An arginine on a loop of the target, the DRBM domain-containing protein from Hydnum rufescens UP504, lies where a hydrophobic patch meets a pair of aspartates. The binder facing this site is an antibody Fv, numbered sequentially along each chain.

Target: MSSSHPSVTKAGEHIRLLNKCLRRSKRELRWKEESIEVSAHQKSTRWQATAIVDGDPLGSGSGGQLKVAKDQAAREALIKLGIIEGPKCVTV

Starting design: VH: QVQLLESGAELARPGASVKLSCKASGYIFSYDYIQWVRQRPGQGLEWIGAIRLSSGSARYSQKFKGKATLTADTSSSTASMQLSSLASEDSAVYYCARGLSAFAYWGQGTSVTVSS VL: DIQMTQSPSSLSASLGGKVTITCKANQDIKSYLAWYQHKPGKGPRLLIYYGDYLRSGISSRFSGSGSGRDYSFSISNLEPEDAATYYCLQSFSYPRTFGGGTKLEIK

Predicted starting complex, target first:
């Protein structure tokens, strides 16, 4: 058994937590995934993802990789569901 | 898995009030809303209002302001709608539903009959 | 308030056929549009959400499409159980508003 580094990047951790919580709660999770060419000259691509929970688009994210975009979307959804704590609220 | 249990049918006189209940089962997220919808005989569905179970914060269709009052009891996962000053046009089936954008879970409806 | 114009208000079709129902909003609703089936004595049933997403457990004979202000709902290979009233719902803004409904009869 070897040790592992606990603070290494946790890509996909919010996706896994969201899936676990929604499966336990019997709620439907679907994804909207889009790629957009950012610059035709540079051939760069940006991903956008939306987490849709029981028909509610609860979180969105973007990034140079689909998994990154989805993990951001999952994090936002987890915060809106009240499963994890988000940034401190700013009262207007 | 997720169920909404609505209270039983109501028969009322004009001018009375009734209180309808909607109990949600399953895990309740802080995000969850209960929506209220009615259908009068021979008519389509009409949105009445919505309440967030965790906060009791409510919104109403303009048509139902002063007629409907929404409340929530987080400890029992129950939303309630009081209909006041009942008139014959308030006779309808009243549904509760759970969701914000797509109402994914619905009760079976509560019939309210207002007769003179 | 967002107005939803649903058409037709009623229609009759044969078993095995296909029908299409439309909803038009008076402003862009960004695909915040759902389709419901409603039978007497039961609560409405969500079929399609976010414009064109088929709810898990709902037959693939049901479909949705559209964007912006214009949305369509179709049922293919009609079965007797499809006789019902169908409604669209916009949830882009408050108040939520339903279309007027389409009563479908199967001959």
């Amino acid at each position: 058994m070897s040790s592992s580094h606990p603070s290494v990047t946790k890509a996909g951790e919010h996706i896994r937590l969201l899936n676990k919580c929604l499966r336990r709660s019997k709620r439907e999770l679907r994804w909207k995934e889009e790629s957009i060419e950012v610059s035709a000259h540079q051939k760069s691509t940006r991903w956008q993802a939306t987490a849709i929970v029981d028909g509610d688009p609860l979180g969105s994210g973007s990034g140079g990789q689909l998994k990154v975009a989805k993990d951001q979307a999952a994090r936002e959804a987890l915060i809106k569901l009240g499963i994890i704590e988000g940034p401190k609220c700013v009262t207007v | 898995q997720v169920q909404l249990l609505e209270s039983g049918a109501e028969l009322a006189r004009p001018g009375a009030s009734v209180k309808l209940s909607c109990k949600a089962s399953g895990y309740i997220f802080s995000y969850d809303y209960i929506q209220w919808v009615r259908q009068r005989p021979g008519q389509g569905l009409e949105w009445i209002g919505a309440i967030r179970l965790s906060s009791g914060s409510a919104r109403y269709s303009q048509k139902f302001k002063g007629k409907a009052t929404l409340t929530a009891d987080t400890s029992s996962s129950t939303a309630s709608m009081q209909l006041s000053s009942l008139a014959s046009e308030d006779s309808a089936v009243y549904y509760c539903a759970r969701g914000l954008s797509a109402f994914a879970y619905w009760g079976q409806g509560t019939s309210v009959t207002v007769s003179s | 308030d967002i107005q939803m114009t649903q058409s037709p208000s009623s229609l009759s079709a044969s078993l095995g056929g296909k029908v299409t129902i439309t909803c038009k909003a008076n402003q862009d609703i960004k695909s915040y549009l759902a389709w419901y089936q409603h039978k007497p004595g039961k609560g409405p049933r969500l079929l399609i959400y976010y414009g064109d997403y088929l709810r898990s457990g709902i037959s693939s004979r049901f479909s949705g499409s559209g964007s912006g202000r214009d949305y369509s709902f179709s049922i293919s290979n009609l079965e007797p159980e499809d006789a019902a009233t169908y409604y669209c719902l916009q949830s882009f803004s408050y108040p939520r508003t339903f279309g007027g409904g389409t009563k479908l009869e199967i001959k």

Structures and outcomes alike come from a structure prediction model and its interface score, not from experiments. Each round mutates the template, the best design so far, and is compared with it.

## Round 1

What do heavy-chain D32Y/A104R and light-chain Y53L do? The variant is far inferior by the score, and the model cannot place it reliably. In the template, heavy-chain Asp32 forms a salt bridge with target Arg27, heavy-chain Ala104 grazes target Asp54, and light-chain Tyr53 rests on target Arg30 and Ile52. Removing the salt bridge may hurt, but any of the mutations could be responsible.

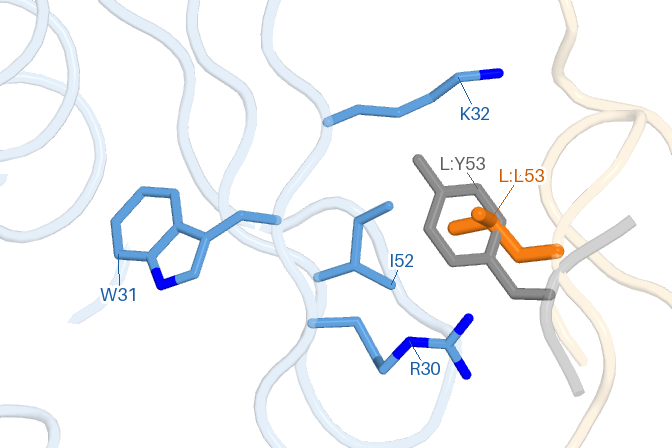
Light-chain Y53L, old side chain gray and new orange, with target Arg30, Trp31, Lys32 and Ile52 in blue. Dashes in these pictures mark polar contacts in a single prediction; the text follows the consensus of the predictions, so the two can differ.

## Round 2

How does light-chain L54I fare? Predicted binding is essentially unchanged, and the template stays. Leucine and isoleucine both hydrogen-bond to target Arg30 through their backbone, which may explain the tolerance.

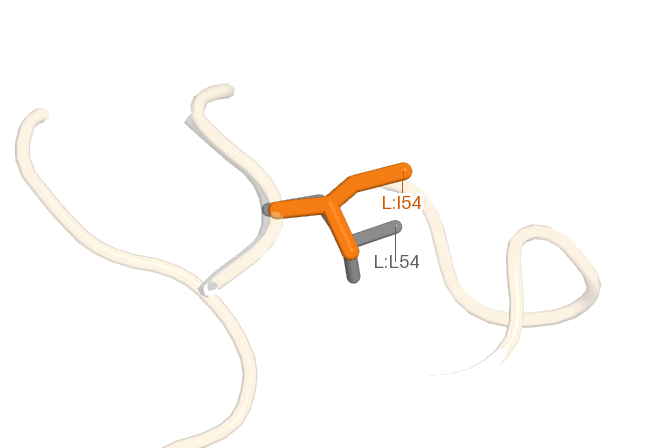
Light-chain L54I, with no target residue near enough to draw.

## Round 3

What follows from heavy-chain S30P/Y105R and light-chain Y94L? This design is predicted to bind more tightly and becomes the template. Heavy-chain Pro30 gives up serine's hydrogen bonds to target Leu81 and sits against target Gly82. Heavy-chain Arg105 trades tyrosine's contacts with target Asp54 for a hydrogen bond to the backbone of target Lys26. Light-chain position 94 makes no lasting contact either way, so the heavy-chain pair is the likelier source of the gain.

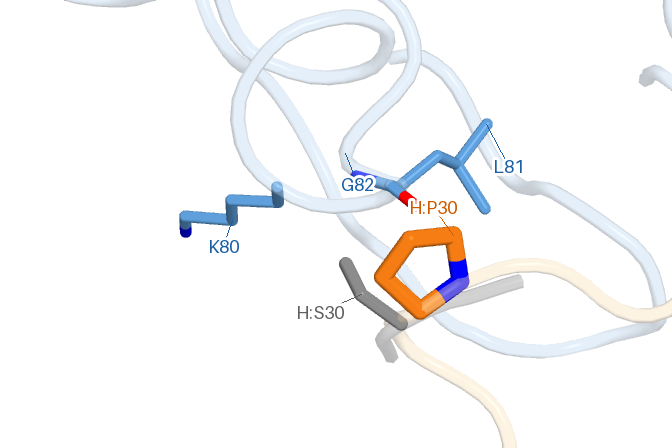
Heavy-chain S30P with target Lys80, Leu81 and Gly82.

## Round 4

How about heavy-chain F29R/D32S with light-chain S56I? Predicted binding is much weaker. Heavy-chain Phe29 had nestled among target Leu22, Ser25, Arg27, Leu81 and Ile83, a largely hydrophobic patch where arginine finds no stable contact. Heavy-chain Ser32 loses the salt bridge to target Arg27. These losses probably outweigh the new packing of light-chain Ile56 against target Glu28.

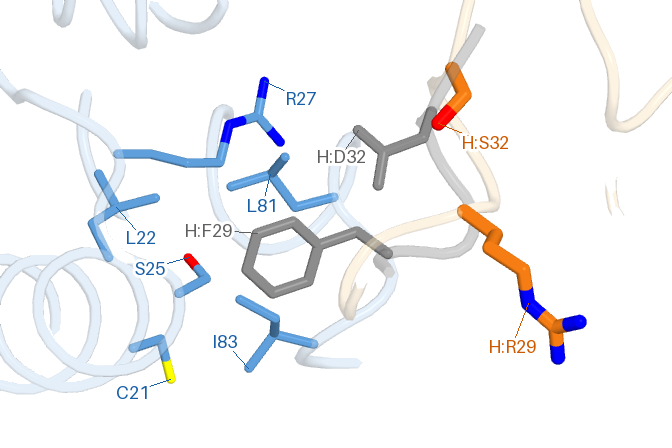
Heavy-chain F29R/D32S with target Leu22, Ser25, Arg27, Leu81 and Ile83.

## Round 5

Where does heavy-chain Y27D/S101N lead? It is superior by the score, and both mutations are carried forward. Heavy-chain Asp27 keeps tyrosine's contact with target Ser25 and the backbone hydrogen bond to target Arg27. Heavy-chain Asn101 keeps the packing and backbone bond to target Asp56 but loses serine's additional hydrogen bond. These contacts do not explain the gain, though a negative charge near target Arg24 may help.

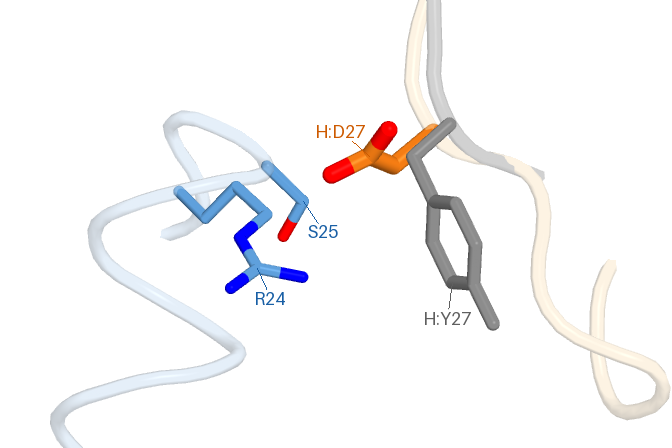
Heavy-chain Y27D with target Arg24 and Ser25.

## Round 6

What happens with heavy-chain D27R and light-chain R55L? The pair is predicted to bind far more weakly. Heavy-chain Arg27 retains the backbone bond but leaves target Ser25, and its charge may be unwelcome near target Arg24. Heavy-chain Tyr31 also loses its hydrogen bonds to target Asp56 and Leu81. Light-chain position 55 only brushes target Glu28 before and after, yet its lost charge could matter too.

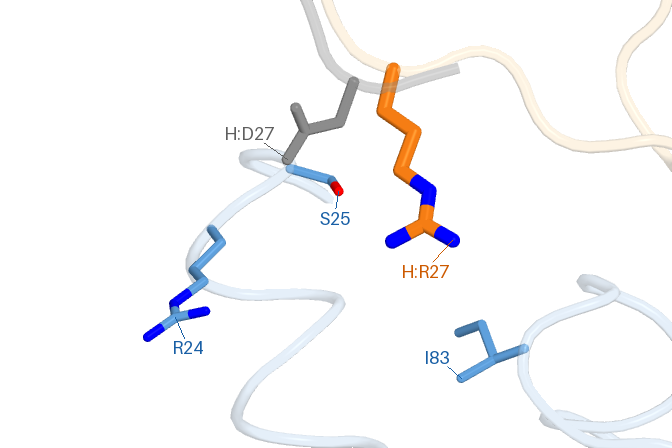
Heavy-chain D27R with target Arg24, Ser25 and Ile83.

## Round 7

What does heavy-chain N101L do alone? It is inferior by the score. Leucine preserves the contacts with target Asp56 and reaches target Pro57, while light-chain Tyr50 loses touch with that proline. A small, neutral polar side chain may suit the edge of this acidic region better than a hydrophobic one.

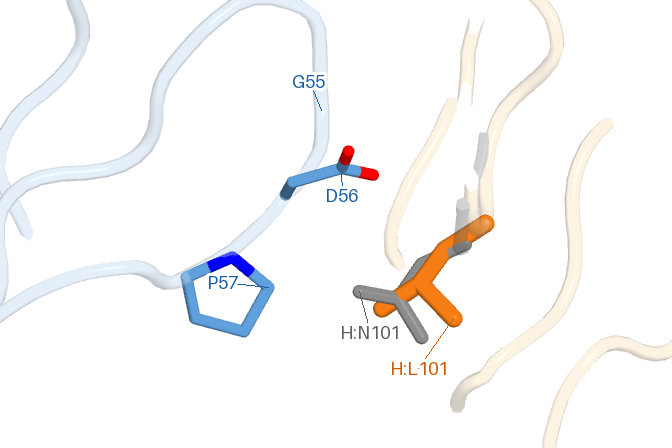
Heavy-chain N101L with target Gly55, Asp56 and Pro57.

## Round 8

How does light-chain S56R compare? It is about level by the score, so serine stays. The backbone hydrogen bond to target Glu28 persists, and arginine adds no salt bridge. Opposite charges placed near each other do not necessarily pair.

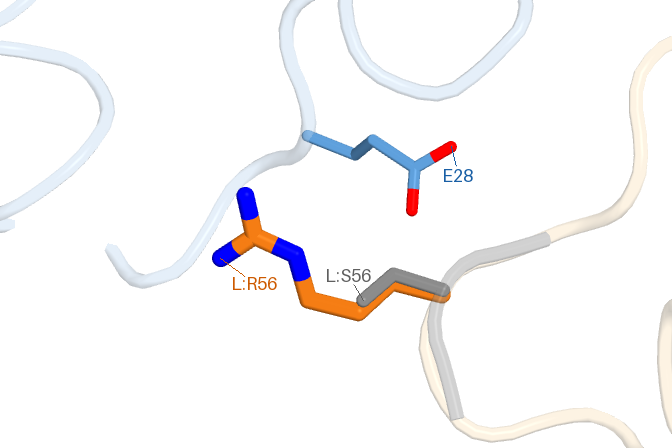
Light-chain S56R with target Glu28.

## Round 9

What comes of heavy-chain D32Y/R98D with light-chain L54P? The model predicts much weaker binding. Heavy-chain Asp98 replaces a like charge near target Arg27 and takes over the salt bridge. Heavy-chain Tyr32 lies against target Arg27 and Leu81 and bonds to the backbone of target Val53, while light-chain Pro54 keeps the backbone bond to target Arg30.

However, heavy-chain Tyr31 loses its hydrogen bonds to target Asp56 and Leu81, and heavy-chain Arg105, now paired with target Asp54, brings its charge near target Arg27. Relocating a salt bridge may cost more among its neighbors than it gains.

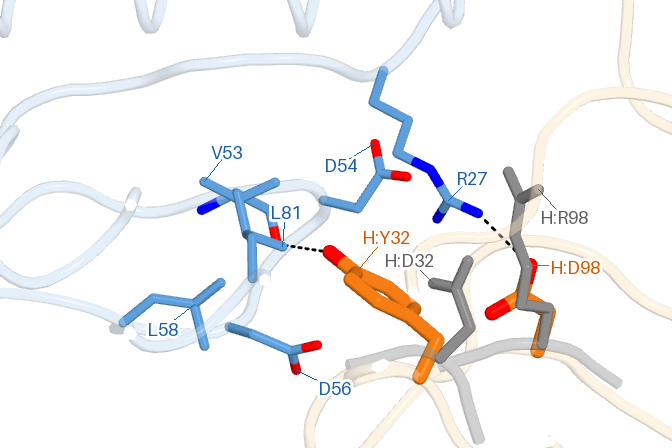
Heavy-chain D32Y/R98D with target Arg27, Val53, Asp54, Asp56 and Leu81.

## Round 10

What is the effect of heavy-chain D32L/N101S/A104S? The result is inferior by the score. Heavy-chain Leu32 cannot form the salt bridge to target Arg27, Ser101 on that chain keeps only the backbone bond to target Asp56, and its Ser104 scarcely reaches target Asp54, where alanine had packed. Heavy-chain Phe29 also slips off target Ser25 and Ile83. No single loss can be assigned the blame.

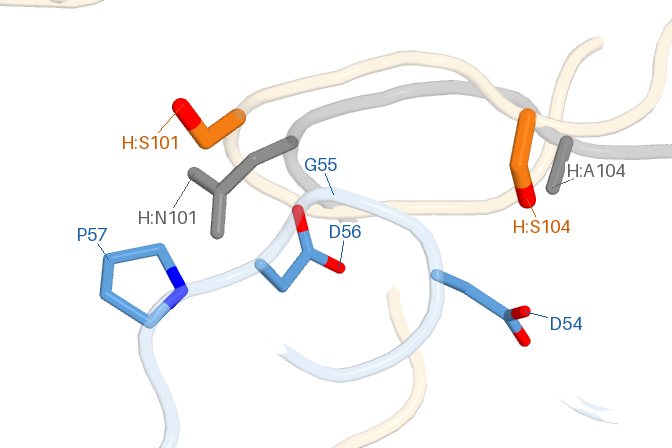
Heavy-chain N101S/A104S with target Asp54, Gly55, Asp56 and Pro57.

## Round 11

How does heavy-chain R98Y/A104K turn out? It is predicted to bind more weakly. Locally the chemistry looks favorable: heavy-chain Tyr98 hydrogen-bonds to target Arg27 in place of a like charge, and heavy-chain Lys104 adds salt bridges to target Asp54 and Asp56. But heavy-chain Phe29, Pro30 and Tyr31 lose contacts with target Ile83, Gly82 and Leu81, respectively, and heavy-chain Asp32 nears the negative charge of target Asp56. Disturbing this binder loop plausibly outweighs the new bonds.

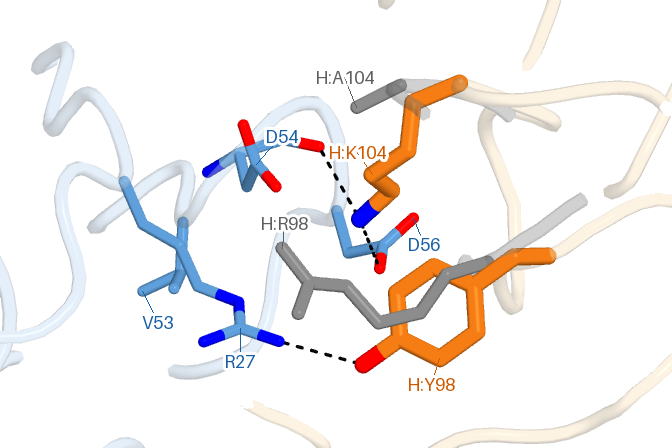
Heavy-chain R98Y/A104K with target Arg27, Val53, Asp54 and Asp56.

## Round 12

What does heavy-chain R52E bring? By the score, it is far inferior. Arginine only skims target Lys80, and glutamate makes no persistent contact despite its complementary charge. The effect may be indirect, since heavy-chain Tyr31 lets go of target Asp56 and heavy-chain Asp27 leaves target Ser25.

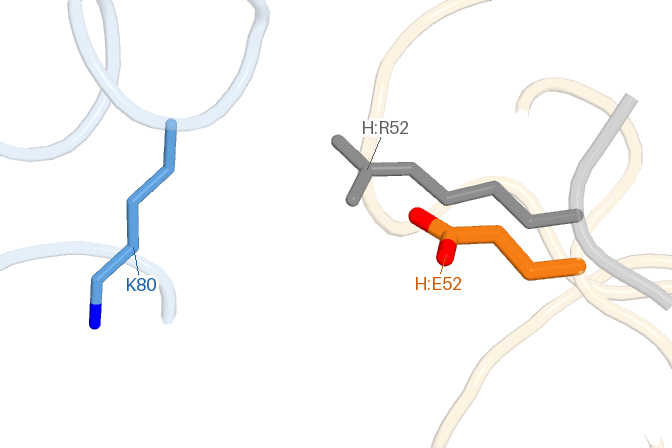
Heavy-chain R52E with target Lys80.

## Round 13

What about heavy-chain D32Y/R98S with light-chain R55D? Predicted binding is far weaker, with no dependable placement of the antibody. The heavy-chain mutations remove both the salt bridge and the like charge at target Arg27, while the light-chain mutation puts an acid near target Glu28. Their effects cannot be separated.

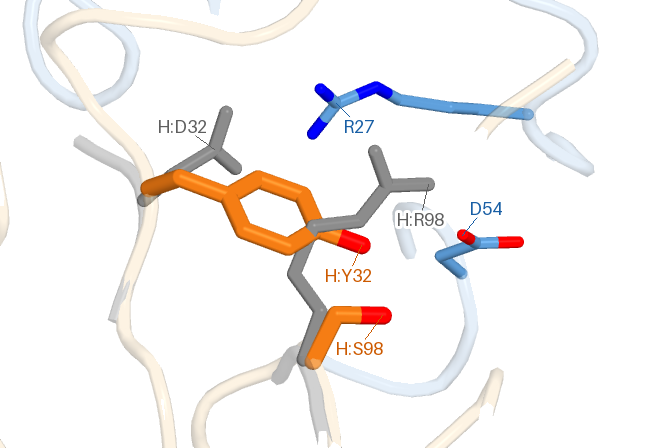
Heavy-chain D32Y/R98S laid onto the template's pose, with target Arg27 and Asp54.

## Round 14

Where does light-chain Y50Q leave the design? It is predicted to bind more tightly and becomes the template. Glutamine contacts target Ile52 and Pro57 just as tyrosine did, and heavy-chain Asn101 now reaches that proline too. The slimmer side chain may let both chains settle around this target strand, although the visible change is small.

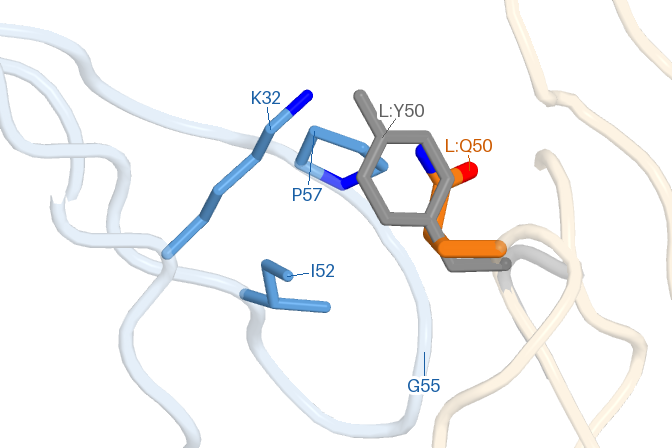
Light-chain Y50Q with target Lys32, Ile52, Gly55 and Pro57.

## Round 15

How does light-chain R55E perform? It is far inferior by the score, and no reliable complex emerges. Arginine had only a glancing contact with target Glu28, so lost packing explains little. Repulsion from that glutamate, or loss of a helpful positive charge, is plausible; the latter also fits the leucine and aspartate variants tried in combination.

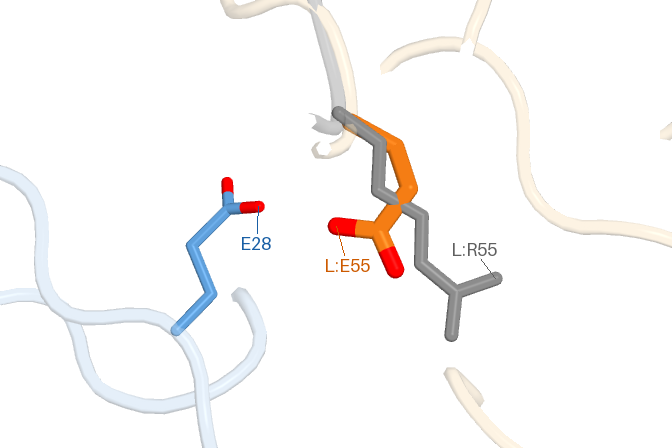
Light-chain R55E laid onto the template's pose, with target Glu28.

## Round 16

What results from heavy-chain F29T/N101E/A102Q? The variant is predicted to bind much more weakly, and its position on the target is uncertain. Threonine probably covers less of the hydrophobic patch than heavy-chain Phe29 did. Heavy-chain Glu101 would put an acid beside target Asp56, and glutamine may crowd target Gly55 where heavy-chain Ala102 fitted. Any of these could contribute.

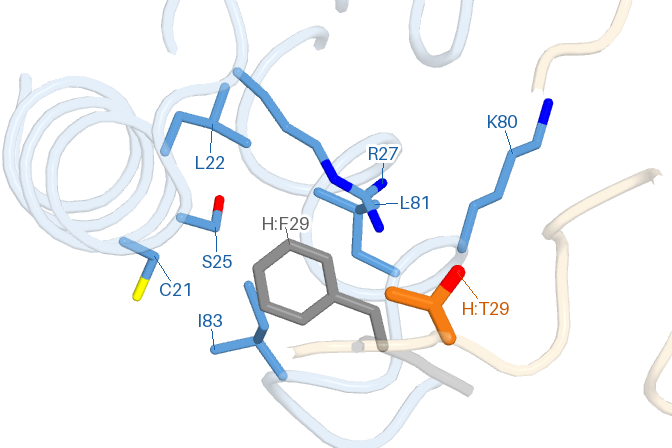
Heavy-chain F29T with target Leu22, Ser25, Arg27, Leu81 and Ile83.

## Round 17

What do heavy-chain Y31I and light-chain Y49T do together? They make the design far inferior by the score. Heavy-chain Ile31 still touches target Lys80 and Leu81 but loses tyrosine's hydrogen bonds and its reach to target Asp56 and Leu58. Light-chain Thr49 keeps target Gly55 while giving up target Glu28, Arg30 and Ile52. Each tyrosine offers a broad ring and a distant hydroxyl that the shorter replacements apparently cannot match.

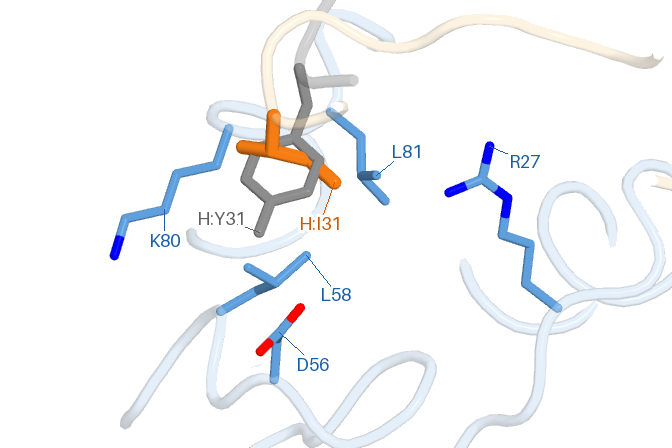
Heavy-chain Y31I with target Arg27, Asp56, Leu58, Lys80 and Leu81.

## What the predictions favor

The best design is that of round 14, carrying heavy-chain Y27D/S30P/S101N/Y105R and light-chain Y50Q/Y94L. It is predicted to bind far more tightly than the start, with a confidently modelled interface.

Final design: VH: QVQLLESGAELARPGASVKLSCKASGDIFPYDYIQWVRQRPGQGLEWIGAIRLSSGSARYSQKFKGKATLTADTSSSTASMQLSSLASEDSAVYYCARGLNAFARWGQGTSVTVSS VL: DIQMTQSPSSLSASLGGKVTITCKANQDIKSYLAWYQHKPGKGPRLLIYQGDYLRSGISSRFSGSGSGRDYSFSISNLEPEDAATYYCLQSFSLPRTFGGGTKLEIK

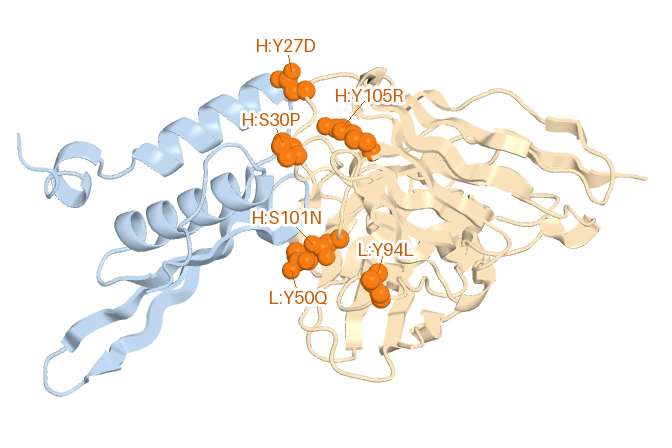
The final complex, target pale blue and binder pale orange, with side chains that differ from the start as orange spheres.

In the heavy chain, the predictions favor aromatic Phe29 on the patch around target Leu81 and Ile83, Tyr31 spanning target Asp56 and Leu81, and acidic Asp32 paired with target Arg27. Heavy-chain Asp27 forms a salt bridge with target Arg24 in the final model. Neutral, compact heavy-chain Asn101 and Ala102 hold target Asp56 through backbone bonds. In the light chain, Tyr49 and Tyr53 cover target Arg30 and Ile52, with glutamine preferred over tyrosine at position 50. Apart from that glutamine, these preferences rest largely on combined mutations.

Light-chain positions 54 and 56 bond through the backbone and tolerate the single substitutions tried. The predictions disfavor leucine at heavy-chain position 101 and charge reversal at heavy-chain Arg52 or light-chain Arg55, however peripheral those arginines look. They also argue against adding salt bridges at the expense of the contacts made by heavy-chain residues 29 to 32.